The site on this Bacteroidota acyltransferase poses a mixed chemical problem. Acidic and basic side chains lie among threonines, prolines and glycines, so an antibody must accommodate both charges while fitting against small residues and exposed backbone.

The target sequence: MGLFITGQNIEIGNNVVVNRKVYLDGRIGITIKNNISISPEVYIVSMEHDPNDPMFATRGGVVTIDDNVWIGARAMILPGVHIGEGAVVAASAVVTKDVEPYQIVAGVPARPIGNRSRRVDYRCTYFPWFDTDIQR

The starting antibody Fv: VH: EVQLVESGGGLVQPGGSLRLSCAASGFTDDDYSIHWVRQAPGKGLEWVAKIGNIEPLTYYADSVKGRFTISADTSKNTAYLQMNSLRAEDTAVYYCSRKDYYGGRYYSDYWGQGTLVTVSS VL: DIQMTQSPSSLSASVGDRVTITCRASQDIVLRLAWYQQKPGKAPKLLIYSATGLASGVPSRFSGSRSGTDFTLTISSLQPEDFATYYCQQKYDHYRGTFGQGTKVEIK

Predicted complex (target, then binder):
């Protein structure tokens, strides 16, 4: 029931909680900055096949997650996405494009549904189940 | 075959207005952004404006904010750049560029051939 | 604004030479940098995405690298069709994508 990591280009900053069954595909790259909560069963992928290429050629892009981001359970972050500072990704969202700072996005494909307060004062509110260890 | 075609450039006096169009054809993705990038004669590239098609949030370079308006008509696959209060320094070739979030988010950048805008007395 | 300082402003090289062009960002932009080629009278063409990724249809003699805020475009063996101006662009800023000033590559 642990963290799954593939690829070598993964950078993780300070005060990052990565819950159980999170999948990180860093074959192109994943940069996770600071003060971030990643809920269980989140998939962050930096490489995929092109469904419009008749040869199913691979494509990719670095995923960047800025400071103070919260990613809900079972969300999927697709290649090349930049999640701006303070943004929230709702549970089960599929993020196909960049998320602006302090935006709340939800759905499949994810769309803005609101904005988060610029005060990031709730990072300690739910920490017990976000303290699940990253096991490598 | 995918294609972007700019139109609407021409000669205009300072203080005048022009509307540029960027017509897209052959694209299959419906989640993309349109950018305008300009290049003054003999100079480098300057980003001007951006619009997304699903959430049509707009962004402008400081040099054009308040004077230019980007818009899009997704039913016609066309983006527009309304340019008001034109100045001599707005003289440039104007390119539109399309970025598709799935198939082109970083390795498929599409560009038109550009349209020349000349602001001169 | 994130400033992109590109160097050199121009260079001359012979066919077969190794050519390097650099861009320095005024702040950390991670890997969110693109390289473009522009030939006279033509629109820019994407060469490198995400600092190191080769765009579709681009010959493998082109490569990109990063060291901190310094980014390098390399042409391992210059060809006659590589005569062009090259630009970097940062794509880190959600609102604005600023370009470097360009590097003109002339073939001797």
């Amino acid at each position: 029931m642990g963290l799954f990591i593939t690829g070598q280009n993964i950078e993780i900053g300070n005060n990052v909680v990565v819950n159980r069954k999170v999948y990180l595909d860093g074959r192109i790259g994943i940069t996770i900055k600071n003060n971030i909560s990643i809920s269980p069963e989140v998939y962050i992928v930096s490489m995929e096949h092109d469904p419009n290429d008749p040869m199913f050629a691979t494509r990719g892009g670095v995923v960047t997650i800025d400071d103070n981001v919260w990613i809900g359970a079972r969300a999927m972050i697709l290649p090349g996405v930049h999640i701006g500072e303070g943004a929230v990704v709702a549970a089960s969202a599929v993020v196909t494009k960049d998320v602006e700072p302090y935006q709340i996005v939800a759905g499949v494909p994810a769309r803005p549904i609101g904005n988060r307060s610029r005060r990031v004062d709730y990072r300690c509110t739910y920490f017990p189940w976000f303290d699940t260890d990253i096991q490598r | 075959e995918v294609q972007l075609v700019e139109s609407g450039g021409g000669l205009v006096q300072p203080g005048g207005s022009l509307r540029l169009s960027c017509a897209a054809s052959g694209f299959t993705d419906d989640d993309y952004s349109i950018h305008w990038v300009r290049q003054a004669p003999g100079k480098g590239l300057e980003w001007v404006a951006k619009i997304g098609n699903i959430e049509p949030l707009t962004y402008y370079a400081d040099s054009v904010k308040g004077r230019f308006t980007i818009s899009a008509d997704t039913s016609k696959n066309t983006a527009y750049l309304q340019m008001n209060s034109l100045r001599a320094e707005d003289t440039a070739v104007y390119y539109c560029s399309r970025k598709d979030y799935y198939g082109g988010r970083y390795y498929s950048d599409y560009w038109g051939q550009g349209t020349l805008v000349t602001v001169s007395s | 604004d994130i400033q992109m300082t590109q160097s050199p402003s121009s260079l001359s090289a012979s066919v077969g030479d190794r050519v390097t062009i650099t861009c320095r960002a005024s702040q950390d932009i991670v890997l969110r940098l693109a390289w473009y080629q522009q030939k006279p009278g033509k629109a820019p063409k994407l060469l490198i995405y995400s600092a190191t990724g080769l765009a579709s249809g681009v010959p493998s003699r082109f490569s990109g690298s990063r060291s901190g805020t310094d980014f390098t475009l390399t042409i391992s063996s210059l060809q006659p069709e590589d005569f062009a101006t090259y630009y970097c662009q940062q794509k880190y800023d959600h609102y604005r994508g600023t370009f470097g000033q360009g590097t003109k590559v002339e073939i001797k």

Every structure and binding effect here is computed rather than measured. Numbering runs sequentially along each chain. Antibody residues are labelled heavy or light, and all others belong to the target. Each mutant is built on, and compared with, the best design so far: the incumbent.

## Light 49 and 95

Q: Light Tyr49 grazes Gly60 and Gly61, and light Tyr95 grazes Glu100 and Pro101. Is light Y49R/Y95L predicted to help or harm the complex?

A: Harm it. The mutant cannot be placed reliably on the target, so neither substitution can be singled out. The starting design stays.

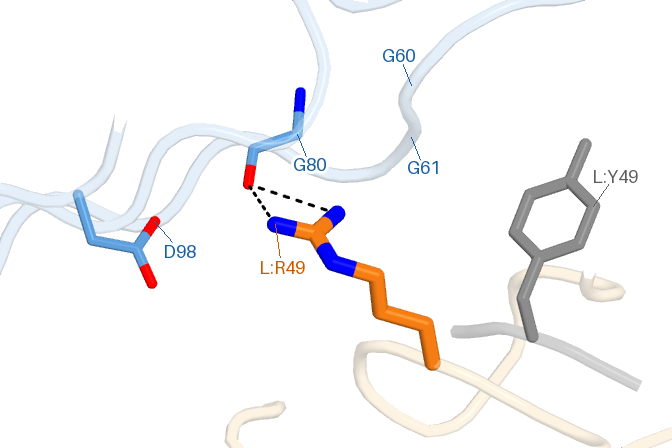
Light Y49R near Gly60 and Gly61, with the old side chain gray, the new one orange and target residues blue. Only one of the repeated predictions is pictured each time, with dashes for its possible hydrogen bonds; the text goes by what most predictions agree on, which may be fewer bonds.

## Light 32

Q: Light Arg32, in CDR-L1, hydrogen-bonds to Thr64 and the backbone of Val62 and Gly80, and rests on His82. Would light R32N beat the incumbent?

A: Most likely, by prediction, and it is carried forward. The asparagine hydrogen-bonds to Thr31 and Thr64, suggesting that a short amide suits these hydroxyls. The pose also shifts, trading heavy Asp31's salt bridges for one between heavy Asp30 and Lys97, so the gain may not be purely local.

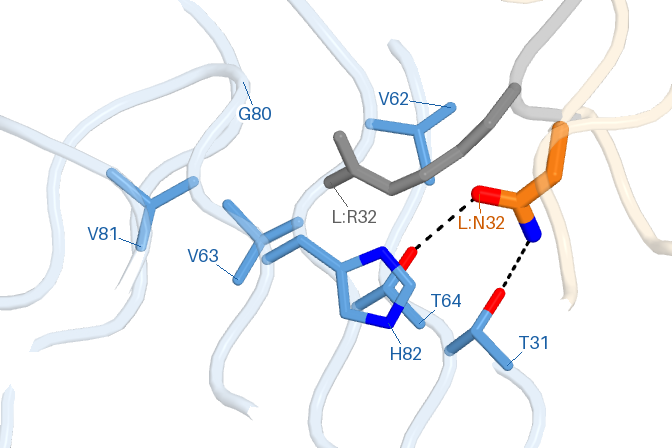
Light R32N among Thr31, Val62, Thr64, Gly80 and His82.

## Heavy 54 and light 94

Q: Heavy Ile54 lies against Pro112, and light His94 against His82, Gly84 and Pro101. How does heavy I54E/light H94I compare in predicted affinity?

A: It falls short and is dropped, with no trustworthy pose. A charge beside proline or a branched side chain at light 94 could be responsible.

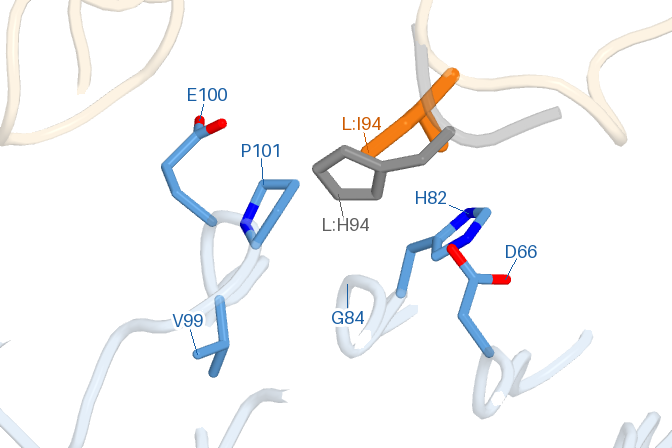
Light H94I near His82, Gly84 and Pro101.

## Heavy 30 and 57

Q: Heavy Asp30 pairs with Lys97, and heavy Leu57 rests on Pro101. What binding is expected from heavy D30S/L57D?

A: Likely comparable, so the incumbent stays. The serine finds no lasting contact, and the new aspartate sits against the like-charged Glu100. Both look unfavorable, so the contacts leave the tie unexplained.

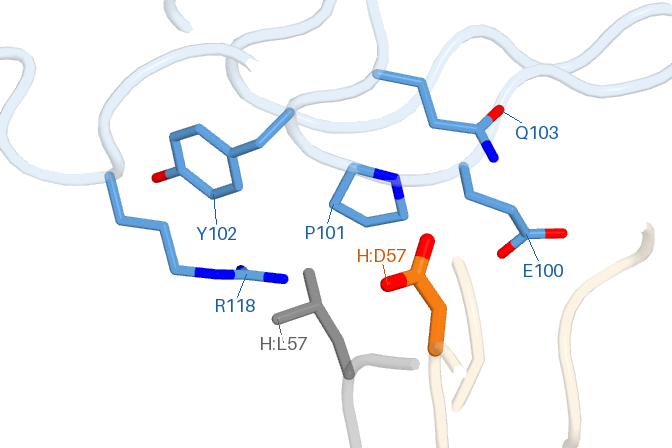
Heavy L57D beside Glu100 and Pro101.

## Heavy 102

Q: Heavy Tyr102, in CDR-H3, has no stable target contact. Does heavy Y102R reduce predicted binding?

A: No, binding holds and the incumbent stays. The arginine finds no partner either, probably explaining the tolerance.

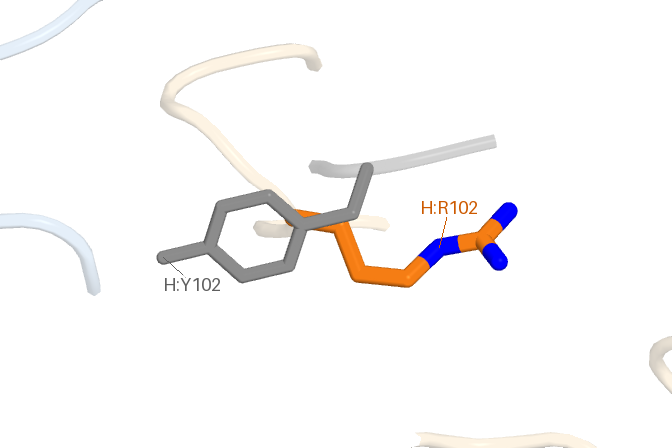
Heavy Y102R, with the old binder laid onto the new pose and no target residue close enough to draw.

## Heavy 59 and light 93

Q: Heavy Tyr59 brushes Pro101, and light Asp93 brushes His82. Is heavy Y59N/light D93A helpful or harmful in the model?

A: Very harmful, and it is discarded. No dependable pose emerges. Such faint contacts do not explain so large a loss, though either residue might support its loop's shape.

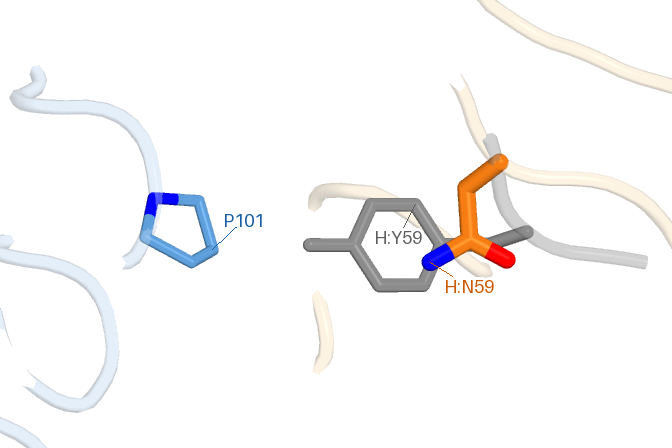
Heavy Y59N near Pro101.

## Heavy 31 and 55

Q: Heavy Asp31 now only skims Lys97, while heavy Glu55 hydrogen-bonds to Asn115. If built, would heavy D31Q/E55S bind better?

A: The prediction says yes, and both are kept. The glutamine hydrogen-bonds to Asp98's backbone and meets Pro112, while the serine's backbone bonds to Glu100. Shedding two negative charges may ease the approach to these acids, though the pose shifts too.

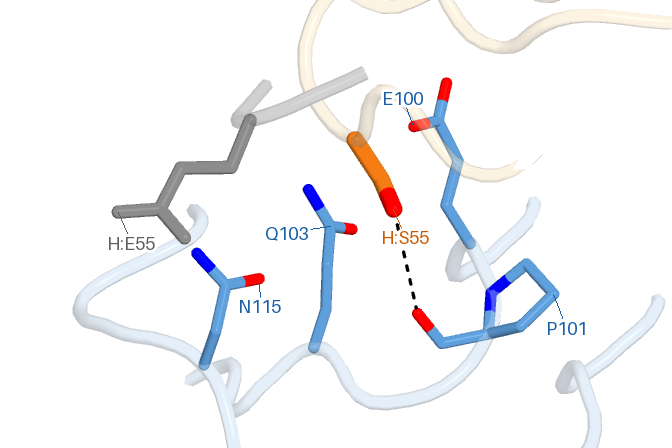
Heavy E55S near Glu100, Gln103 and Asn115.

## Light 49

Q: Light Tyr49, a framework residue, now hydrogen-bonds to Gly60's backbone. How does light Y49L compare in computed affinity?

A: It falls short and is set aside. Leucine makes only glancing contact with Gly60 and Gly61. Glycine leaves backbone exposed, which probably rewards tyrosine's reach and hydroxyl.

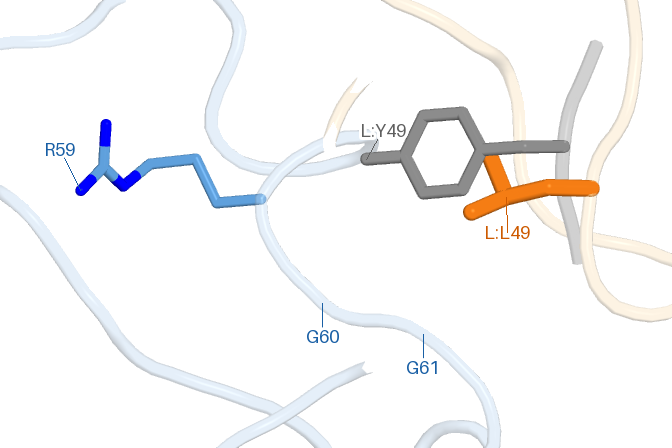
Light Y49L beside Gly60 and Gly61.

## Heavy 57 and light 30

Q: Heavy Leu57 contacts Pro101 and the target's Tyr102, and light Val30 contacts Glu11. What is the expected outcome of heavy L57I/light V30H?

A: Likely improved, making this the incumbent. The isoleucine only brushes Glu100 and Pro101, while the histidine covers Ile10, Glu11 and Thr31 and hydrogen-bonds to that threonine. A polar ring plausibly suits this mixed patch, but neither substitution is tested alone.

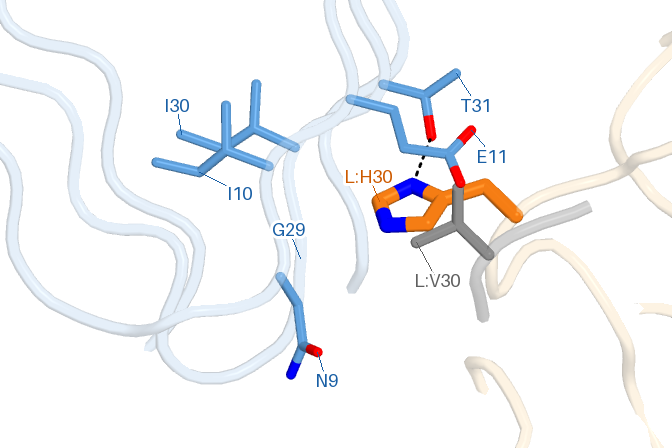
Light V30H beside Ile10, Glu11 and Thr31.

## Light 94

Q: Light His94, in CDR-L3, now touches Thr64 and hydrogen-bonds to His82. Does light H94M weaken modelled binding?

A: No, it strengthens it, and is kept. Methionine lies along His82, Gly84, Asp98, Glu100 and Pro101. Its flexible, unbranched chain seems to gain enough packing to outweigh the lost hydrogen bond.

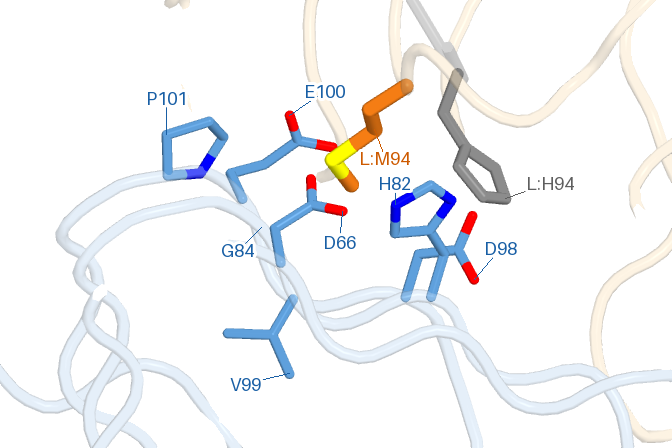
Light H94M among His82, Gly84, Asp98, Glu100 and Pro101.

## Heavy 52 and 99

Q: Heavy Gly52 grazes Glu100, and heavy Lys99 forms a salt bridge with Asp98. Is heavy G52N/K99N predicted to help or harm?

A: Neither, so the incumbent stays. Heavy Asn52 settles against Glu100, while heavy Asn99 loses hold of the target. The effects may cancel, or both may be small.

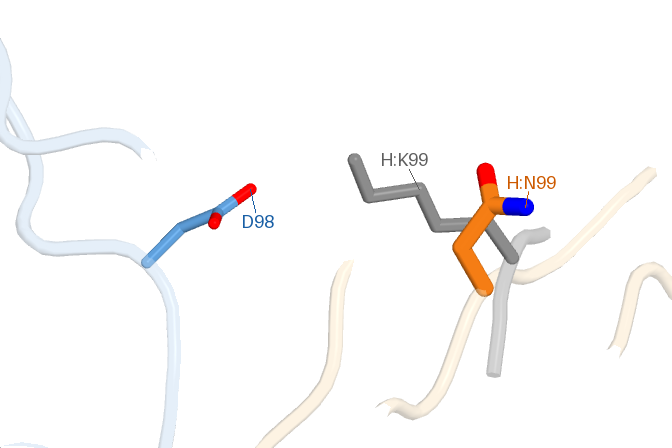
Heavy K99N near Asp98.

## Heavy 59 and 105

Q: Heavy Tyr59 rests on Pro101, and heavy Arg105 on Arg59. Would heavy Y59H/R105E beat the incumbent?

A: Probably not; they are predicted to be even, and neither substitution is kept. The histidine has no regular contact and the glutamate hardly reaches Arg59. No salt bridge forms, perhaps why reversing the charge brings nothing.

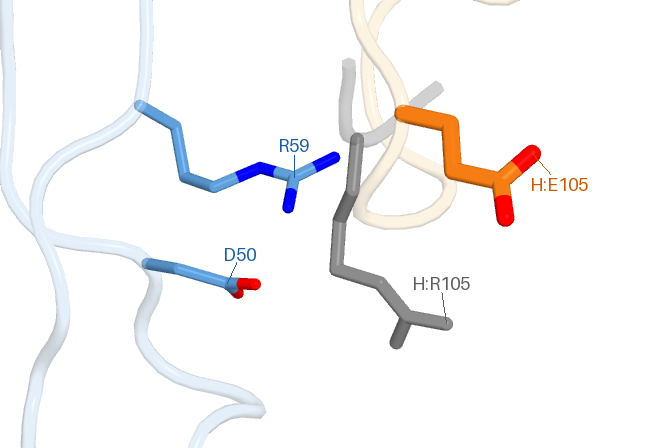
Heavy R105E near Asp50 and Arg59.

## Heavy 53 and 107

Q: Heavy Asn53 touches Glu100 and bonds to it through its backbone, while heavy Tyr107 has no lasting contact. How does heavy N53T/Y107N compare in predicted affinity?

A: It outperforms the incumbent and replaces it. Yet the threonine has no stable partner, and the new asparagine only skims Arg59 and Gly60. The contacts do not account for this gain.

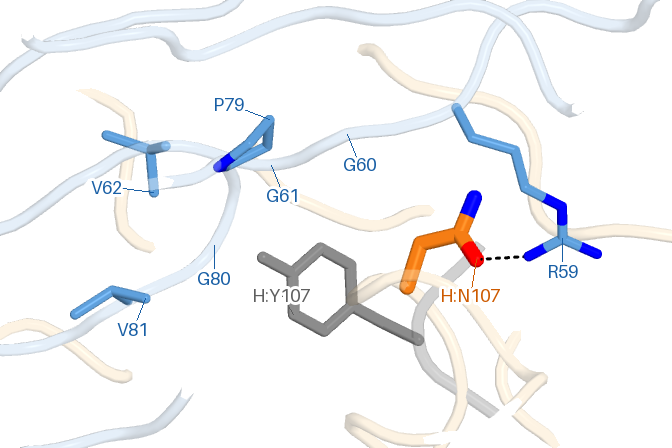
Heavy Y107N near Arg59 and Gly60.

## Light 92

Q: Light Tyr92 lies against Thr31 and Lys33, with a backbone hydrogen bond to the lysine. What binding is expected from light Y92E?

A: Likely impaired, so tyrosine stays. The glutamate gains a salt bridge with Lys33, but light His30 and light Asn32 both lose their hydrogen bonds to Thr31. The ring may support that network, which one ion pair apparently cannot replace.

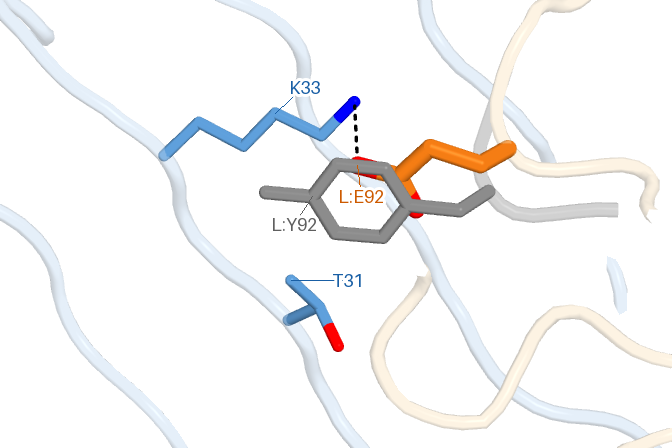
Light Y92E beside Thr31 and Lys33.

## What the predictions favor

The best design carries heavy D31Q/N53T/E55S/L57I/Y107N and light V30H/R32N/H94M. It has a confidently modelled interface and is predicted to bind far better than the start.

Its sequence: VH: EVQLVESGGGLVQPGGSLRLSCAASGFTDDQYSIHWVRQAPGKGLEWVAKIGTISPITYYADSVKGRFTISADTSKNTAYLQMNSLRAEDTAVYYCSRKDYYGGRYNSDYWGQGTLVTVSS VL: DIQMTQSPSSLSASVGDRVTITCRASQDIHLNLAWYQQKPGKAPKLLIYSATGLASGVPSRFSGSRSGTDFTLTISSLQPEDFATYYCQQKYDMYRGTFGQGTKVEIK

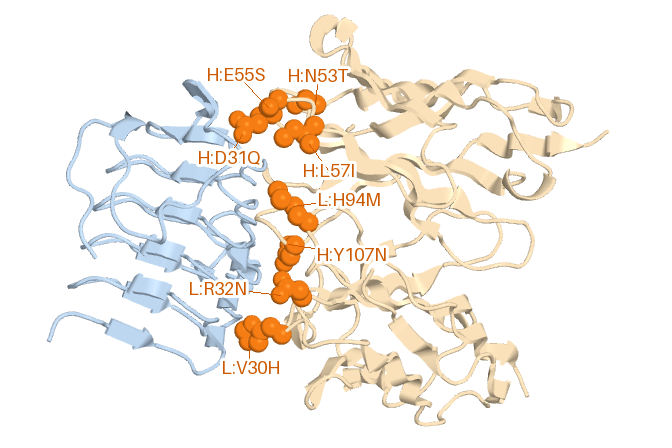
The final complex, with the target pale blue, the binder pale orange and side chains that differ from the start as orange spheres.

The clearest preferences lie in the light chain. The predictions favor a short amide at light 32 for Thr31 and Thr64, flexible methionine at light 94 over His82 and Gly84, and tyrosines at light 49 and 92, facing Gly60 and Lys33. A polar ring at light 30 also appears to suit Thr31.

On the heavy side, Asp29, Asp30 and Tyr101 engage the target's Lys97, Arg111 and Asp98, respectively. Neutral polar residues at heavy 31 and 55 are favored as a pair, while heavy 102 tolerates arginine.

The predictions argue against trading either of those light-chain tyrosines for leucine or a charge, and against assuming that faint contacts are expendable. Here, close packing and well-placed hydrogen bonds look more dependable than an extra salt bridge.